The target was an ApeI dehydratase-like domain-containing protein from Enterobacterales.

Target sequence: MLPVELVRHDVKKTDETSQVELMLQVDPDLFWFNGHFTGQPLLPGVAQLDWVMHYATTVLAQGWTFLSIENIKFQQPILPGKTLRLVLIWHAGKQSLTFSYSILEGDTERTASSGKIKLTPIMEDNPCQ

Starting nanobody, numbered sequentially along the chain: DVQLQESGGGLVQAGGSLRLSCAASGSLLDFFSVGWWRQAPGKEREFVARIYSDGSTELADSVKGRFTISIDSAENTLALQMNRLKPEDTAVYYCFARDEDEYWGQGTQVTVSS

Predicted structure:
């Protein structure tokens, strides 16, 4: 399941990149918190990547799909109820998607996780000929 | 590369006003966002205000109603109007711009005396 989207800024494109920034509310009732972890619920890395791929492929890299993870850093746990800033930058020529999650608390913003994901074009029906 | 230069800092009494400016070597409208951060001695750098390329603005809760951020596209300057200043606003204020990279100015000192 997806977070609550509070704000989505317009996509900005350059010759080499396109990027978008979102503010997301982590709903405490998301099923991602069930059983992860008893006594200390936190957003699993797979949920973080699922959200990255959802927004990236619907907003920036339409017609592309996941290939591999190149680099991921998890610096701070994301707890239920937090507000996040998600920055996505798509380099189509490098087939590289970068993401960064920051946790917004008062006037501070702290990076929670970041990484690079390699994408590949979704191939239309392409039988061997 | 992008160069950012702040000006307008100084000493002011509590309740007073200052206007900070940031000049950029490239067009400010070409960034995804531009804004202001501040850092008081012994504290983490904290967000103050930003403008996104879509025209929307965001201000930190501690400055809402007191600070205003704007871009003068004709002069290619980013401004921070700071009203009803408090001693807690004392900090070095940094101009910030972001596209796929992050760019920071050198900072300008704002000191608010009680």
């Amino acid at each position: 399941m997806l977070p609550v989207e509070l704000v989505r800024h317009d996509v900005k494109k350059t010759d080499e990149t396109s990027q978008v920034e979102l503010m997301l509310q982590v709903d405490p009732d998301l099923f991602w918190f069930n059983g992860h972890f008893t006594g200390q619920p936190l957003l699993p890395g797979v949920a973080q990547l699922d959200w990255v791929m959802h927004y990236a492929t619907t907003v920036l890299a339409q017609g592309w799909t996941f290939l591999s993870i190149e680099n991921i850093k998890f610096q701070q746990p994301i707890l239920p109820g937090k507000t996040l800033r998600l920055v996505l930058i798509w380099h189509a020529g490098k087939q590289s998607l970068t993401f960064s999650y920051s946790i917004l608390e008062g006037d501070t913003e702290r990076t929670a996780s970041s990484g690079k994901i390699k994408l590949t074009p979704i191939m239309e029906d392409n039988p061997c000929q | 590369d992008v160069q950012l230069q702040e000006s307008g800092g100084g000493l002011v009494q509590a309740g007073g006003s200052l206007r900070l400016s940031c000049a950029a070597s490239g067009s400010l409208l070409d960034f995804f966002s531009v804004g202001w951060w501040r850092q008081a001695p012994g504290k983490e750098r904290e967000f103050v205000a930003r403008i996104y390329s879509d025209g929307s603005t965001e201000l930190a809760d501690s400055v809402k109603g007191r600070f205003t951020i704007s871009i003068d596209s004709a002069e290619n300057t980013l401004a921070l109007q700071m009203n009803r200043l408090k001693p807690e606003d004392t900090a070095v204020y940094y101009c910030f711009a972001r596209d796929e990279d992050e760019y920071w100015g050198q900072g300008t000192q704002v000191t608010v005396s009680s």

Nothing was measured at the bench; every structure and every effect on binding here is a model's prediction.

The first mutant, S53W, was predicted to improve binding. Ser53, in the binder's CDR2, had rested only against Lys12 of the target. Tryptophan lay along the target's loop from Asp10 through Val11 to Lys12 and made a hydrogen bond to the Asp10 backbone. The gain probably came from a broad ring covering surface that serine could not reach. Elsewhere, the binder's Asp30 and Asp99 picked up backbone hydrogen bonds with the target's Lys12 and Gln19, respectively, while its Asp61 lost one with Asp107. This mutant became the reference, the design to build on and compare against.

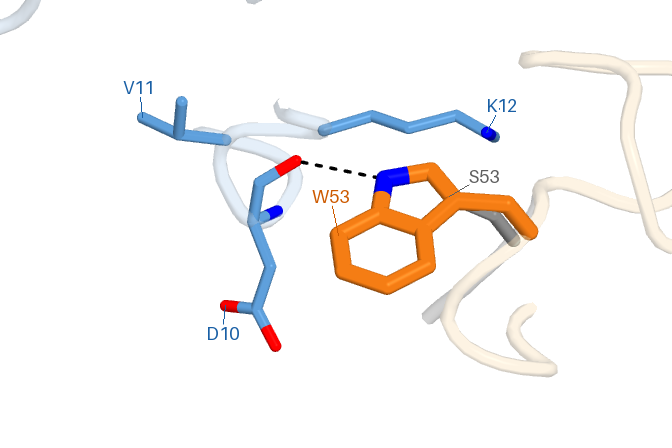
S53W beside the target's Asp10, Val11 and Lys12, with the old side chain in gray, the new one in orange and target residues in blue. The close-ups each come from a single predicted structure, whose polar contacts are dashed; the text follows the consensus of the predictions, so the two can differ.

A quick look at Y52S suggested a large loss of binding. Tyr52, also in CDR2, had packed against the target's His9 and Glu21 and hydrogen-bonded to Glu21 and Arg85. With serine, the model could not place the binder reliably, leaving no new contacts to read. Serine keeps a hydroxyl but has neither the ring nor the reach, and either could have mattered. Tyr52 stayed.

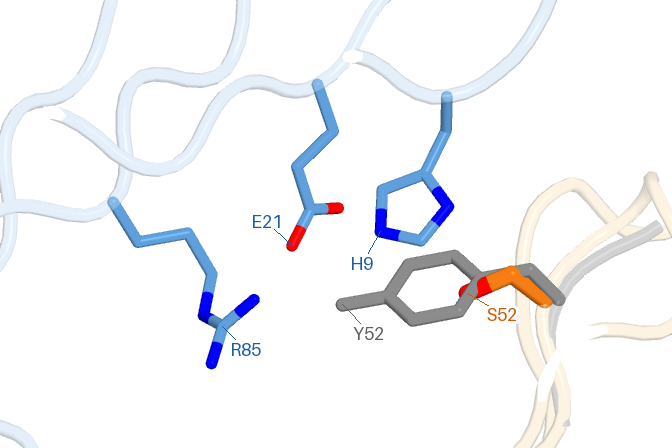
Y52S overlaid on the reference pose, with the target's His9, Glu21 and Arg85.

For F32Q, predicted binding went sharply downward. Phe32 in CDR1 had sat against the target's Lys12 and the strand residues Gln19, Val20 and Glu21, and the glutamine mutant had no convincing binding mode. Although most of those partners are polar, their side chains have aliphatic stretches that can cradle a ring. A flexible amide was presumably a poor substitute.

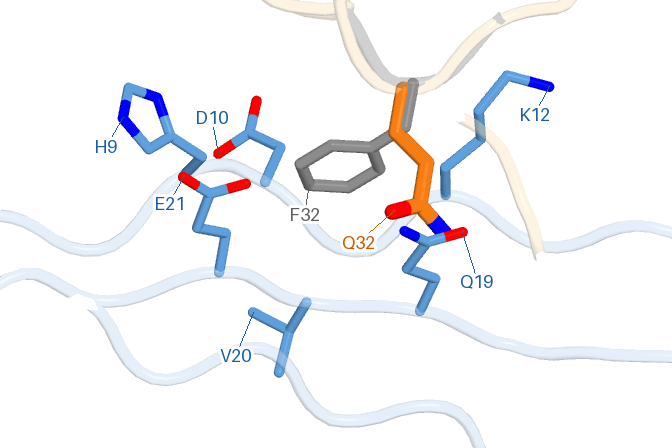
F32Q overlaid on the reference pose, with the target's His9, Asp10, Lys12, Gln19, Val20 and Glu21.

Giving the binder D30N+S56A+T57I resulted in better predicted binding. In CDR1, Asn30 kept the backbone hydrogen bond that aspartate had made with the target's Lys12. In CDR2, Ala56 gave up serine's hydrogen bond to the target's His9 and only grazed that residue, while position 57 made no lasting contact as either threonine or isoleucine. The binder's Asp54 gained packing against His9, and its Glu100 a hydrogen bond to the target's Thr17. The contacts at the replaced positions did not explain the improvement, and no single replacement could be credited. All three went into the new reference.

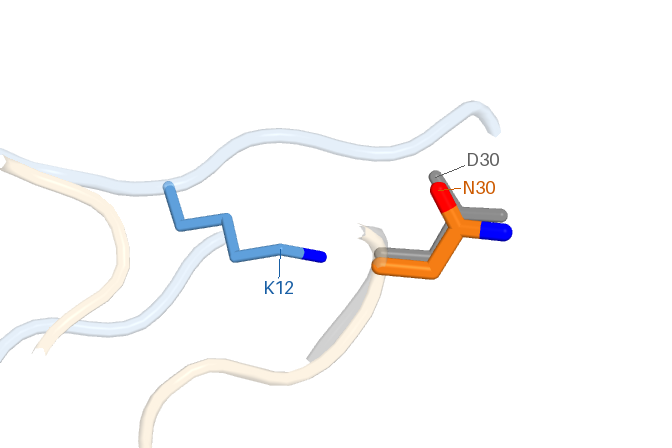
D30N beside the target's Lys12.

W53E looked very damaging to predicted binding. The binder lost the ring that had covered the target's Asp10, Val11 and Lys12, and no trustworthy pose emerged. Glutamate might in principle have paired with Lys12, but it offered much less packing surface and brought another negative charge near Asp10, which already had the binder's Asp54 beside it. The reference kept tryptophan.

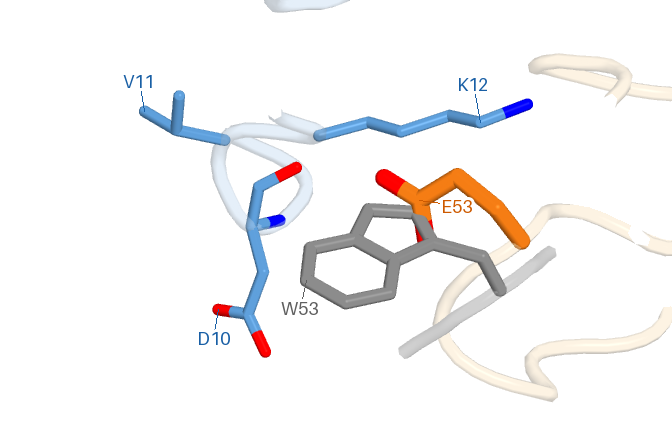
W53E beside the target's Asp10, Val11 and Lys12.

With F32I, the direction of predicted binding was steeply down. In the reference, the binder's Phe32 touched the target's His9 as well as Lys12, Gln19, Val20 and Glu21. Isoleucine held on to Lys12 and Gln19 but lost the rest. Taken with the glutamine result, this suggested that hydrophobicity alone was insufficient, and that the site needed the length and flat face of the phenyl ring.

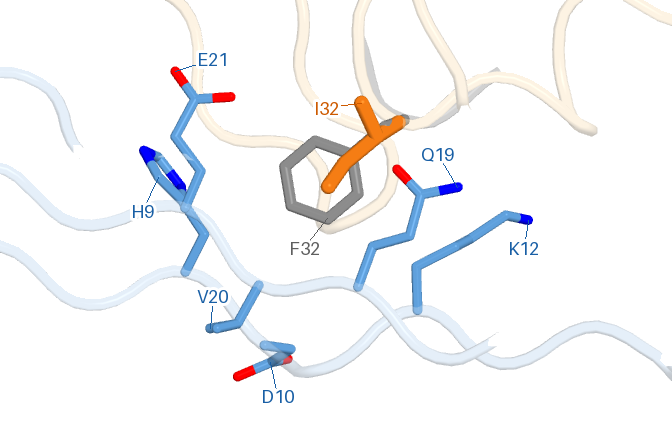
F32I with the target's His9, Asp10, Lys12, Gln19, Val20 and Glu21.

Had the binder taken on N30W+F32Q+R50K, the expected result would have been a severe loss of binding. The model settled on no pose. Beyond the Asn30 backbone bond to the target's Lys12 and the packing of Phe32, this mutant involved Arg50 in CDR2, which had formed a salt bridge with the target's Glu109 while lying close to the like-charged Arg85. F32Q had already been enough to undo the pose in an earlier reference, so little could be learned about Trp30 or Lys50.

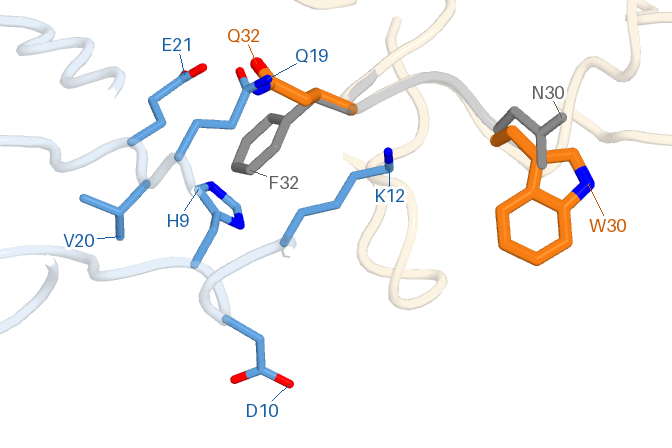
N30W and F32Q overlaid on the reference pose, with the target's His9, Asp10, Lys12, Gln19, Val20 and Glu21.

N30D+Y52D+D54S appeared in the model to hurt binding badly. Its placement on the target was too uncertain to interpret. The binder's Asp54 had packed against the target's His9 and Asp10, hydrogen-bonding to His9 and to the Asp10 backbone despite the nearby like charge. Aspartate at position 30 had been compatible with a pose before, which pointed toward the CDR2 replacements. Y52D was a plausible culprit, since it removed the ring and put an acid near the target's Glu21, but its effect could not be separated from that of D54S.

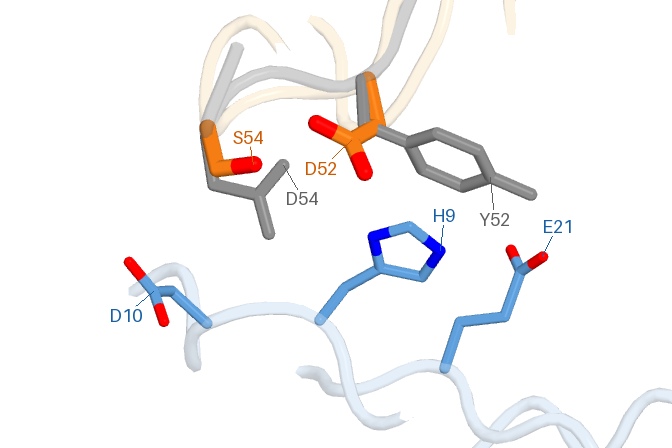
D54S and Y52D overlaid on the reference pose, with the target's His9, Asp10 and Glu21.

W53V sent predicted binding far downward. As with glutamate, no dependable pose remained. Valine is uncharged, so repulsion could not be the whole story at this binder position. It is too short to span the target's Asp10 to Lys12 and has no side-chain hydrogen-bond donor. Serine had supported a pose in the starting design, however, so small size alone did not explain such a complete collapse.

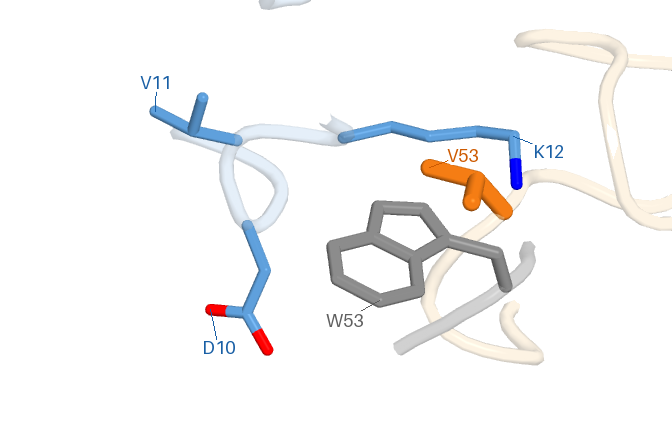
W53V beside the target's Asp10, Val11 and Lys12.

Adopting Y52F made essentially no difference to predicted binding. Phenylalanine preserved the packing against the target's His9 and Glu21 and lost only the hydrogen bond to Glu21. Set against Y52S, this implied that the ring did the important work and the hydroxyl was dispensable. With nothing gained, the reference retained Tyr52.

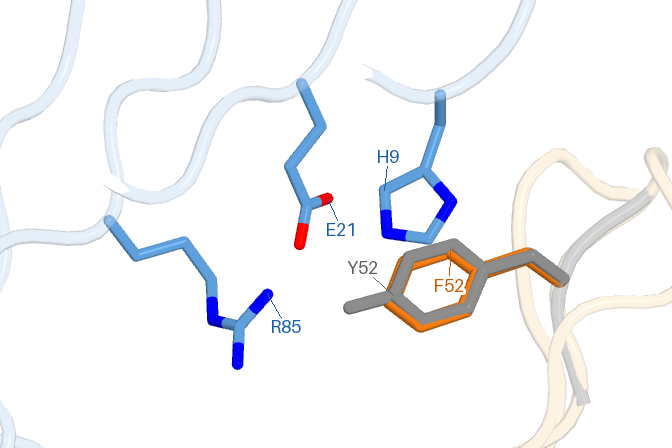
Y52F with the target's His9, Glu21 and Arg85.

R50G+Y52G+R98K seemed to weaken modelled binding greatly. The complex could no longer be predicted with confidence. The glycines removed both the Arg50 salt bridge to the target's Glu109 and the ring at position 52, and probably loosened CDR2. In CDR3, Arg98 had formed a salt bridge with the target's Glu21, hydrogen-bonded to Gln19 and packed against Val87. Lysine kept the charge, but whether it could have done that job was obscured by the other replacements.

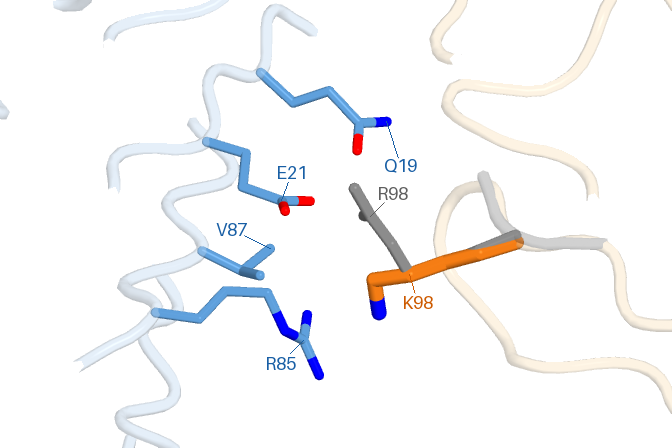
R98K overlaid on the reference pose, with the target's Gln19, Glu21, Arg85 and Val87.

For R98V, the predicted shift in binding was large and downward. Here the binder's arginine was replaced alone, and that sufficed to leave no credible pose. Valine could offer neither a charge to the target's Glu21 nor a hydrogen bond to Gln19, and was probably too short to reach Val87. Arginine appeared to suit this stretch of sheet because it combines a long aliphatic stem with a charged, hydrogen-bonding tip.

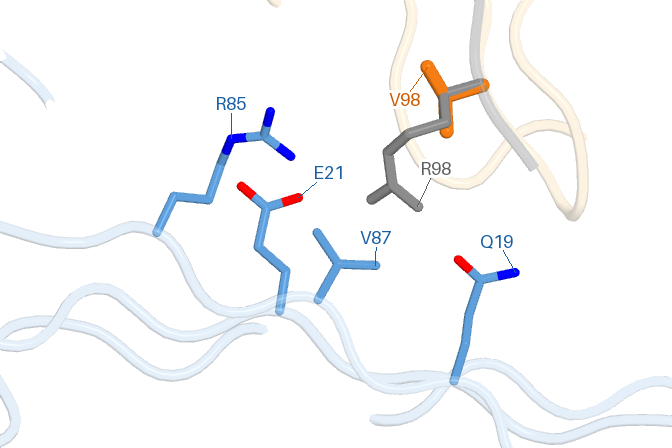
R98V overlaid on the reference pose, with the target's Gln19, Glu21, Arg85 and Val87.

Introducing Y52S into the current reference brought a large predicted loss of binding. Once again the binder could not be positioned with any certainty without the ring against the target's His9 and Glu21. The replacements at binder positions 30, 56 and 57 had evidently not made that packing expendable.

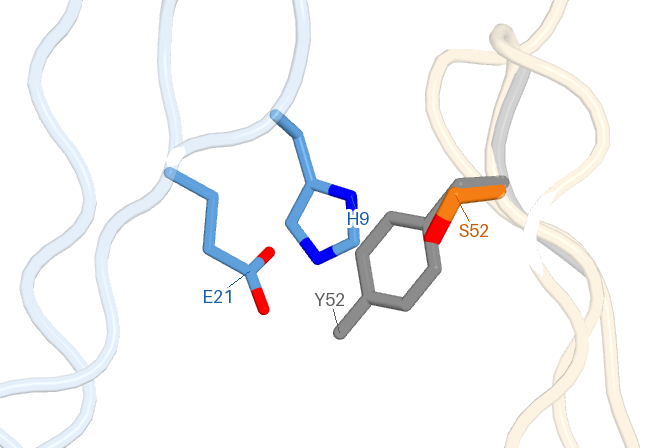
Y52S overlaid on the reference pose, with the target's His9 and Glu21.

F31W looked harmful to predicted binding, though less drastically so. Phe31 in CDR1 had only brushed the target's Lys12, and tryptophan did no more. The contacts did not account for the loss. The larger ring may have disturbed the loop that presents the binder's Phe32, but that was conjecture, and Phe31 stayed.

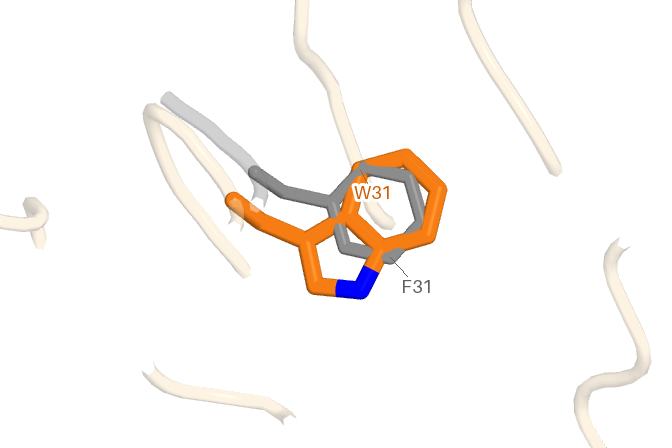
F31W, with no target residue near enough to be drawn.

With N30D+W53S+A56T, predicted binding fell a long way. Asp30 kept the backbone bond to the target's Lys12, and Thr56 packed against His9, but Ser53 touched only Lys12 and no longer engaged Asp10 or Val11. The binder's Phe32 also lost its contact with His9, and Asp54 lost both its packing and its hydrogen bond there. Undoing the helpful S53W was the likeliest cause, although the other replacements may have contributed.

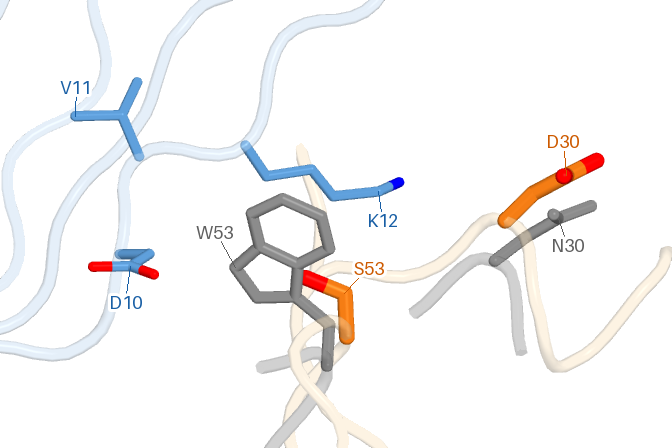
W53S and N30D with the target's Asp10, Val11 and Lys12.

Had the binder acquired F31I+F32Y+W53L, much weaker binding would have been expected. The model offered no firm arrangement for the complex. Position 31 had been marginal to the interface, but the other replacements altered both rings flanking the target's Lys12. Leucine lacks tryptophan's breadth and donor group, and tyrosine's hydroxyl may not have fitted where Phe32 met the target's strand. The blame could not be divided among them.

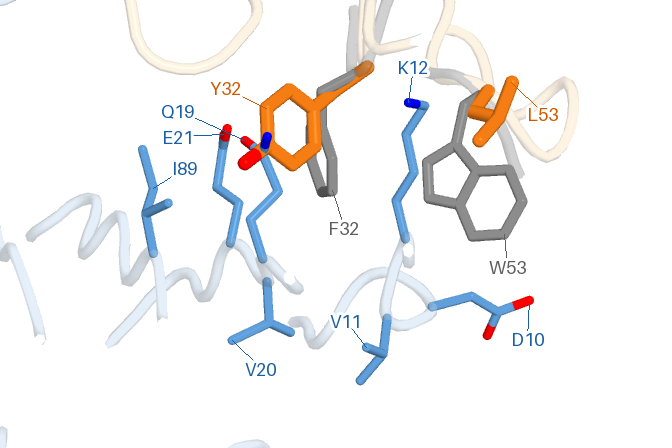
F32Y and W53L overlaid on the reference pose, with the target's Asp10, Val11, Lys12, Gln19, Val20, Glu21 and Ile89.

A56Y appeared to help predicted binding. Where alanine had scarcely reached the target's His9, tyrosine packed against it, plausibly because an aromatic ring offers a good face to an imidazole. In CDR3, the binder's Asp99 also gained a salt bridge with the target's Lys12 and a hydrogen bond to Gln19, so part of the benefit may have been indirect. This mutant became the reference.

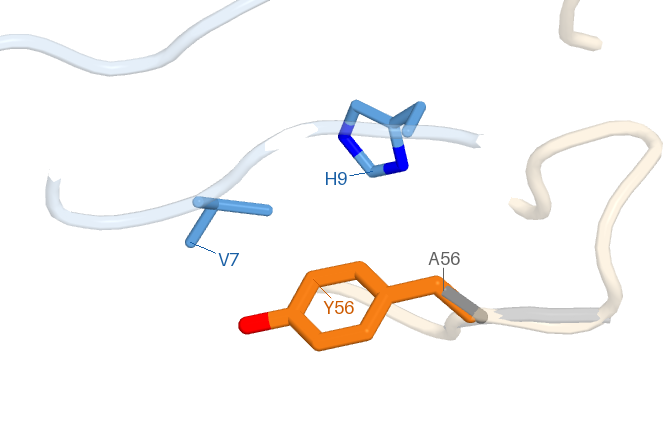
A56Y beside the target's Val7 and His9.

That reference was the best design of the run. It differed from the start by D30N+S53W+S56Y+T57I, had a confidently modelled interface and was predicted to bind far better.

Final sequence: DVQLQESGGGLVQAGGSLRLSCAASGSLLNFFSVGWWRQAPGKEREFVARIYWDGYIELADSVKGRFTISIDSAENTLALQMNRLKPEDTAVYYCFARDEDEYWGQGTQVTVSS

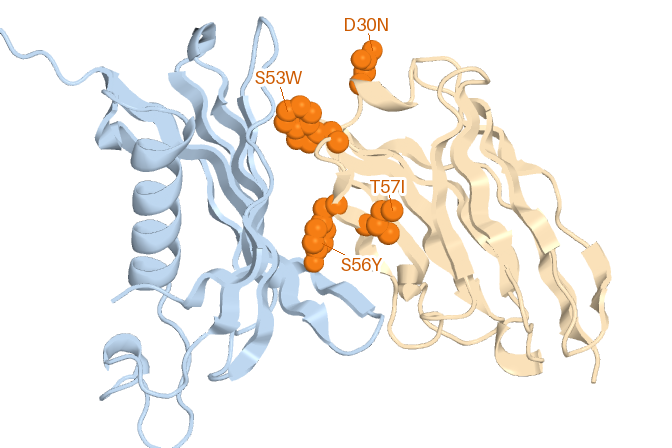
The whole final complex, with the target in pale blue, the binder in pale orange and side chains that differ from the start as orange spheres.

Overall, the predictions favored aromatic side chains around the target's His9 to Lys12 loop and the neighboring Gln19 to Glu21 strand. On the binder, that meant phenylalanine at 32, tyrosine or phenylalanine at 52, tryptophan at 53 and tyrosine at 56. They also favored arginine at 98, reaching the target's Gln19, Glu21 and Val87.

Other binder contacts accompanied this core but were never tested alone: Asp54 with the target's His9 and Asp10, Asp99 with Lys12 and Gln19, Arg50 with Glu109, and the framework with Asp107, Glu109 and Arg110. Asn30 and Ile57 arrived as part of a group, so their own value remained unknown. The models argued against trading the rings at 32, 52 or 53 for smaller polar, acidic or branched aliphatic side chains, against giving up the long, charged side chain at 98, and against enlarging Phe31 to tryptophan. Added bulk paid off in the predictions where a small CDR2 residue already touched the target's loop and a ring could cover more of it.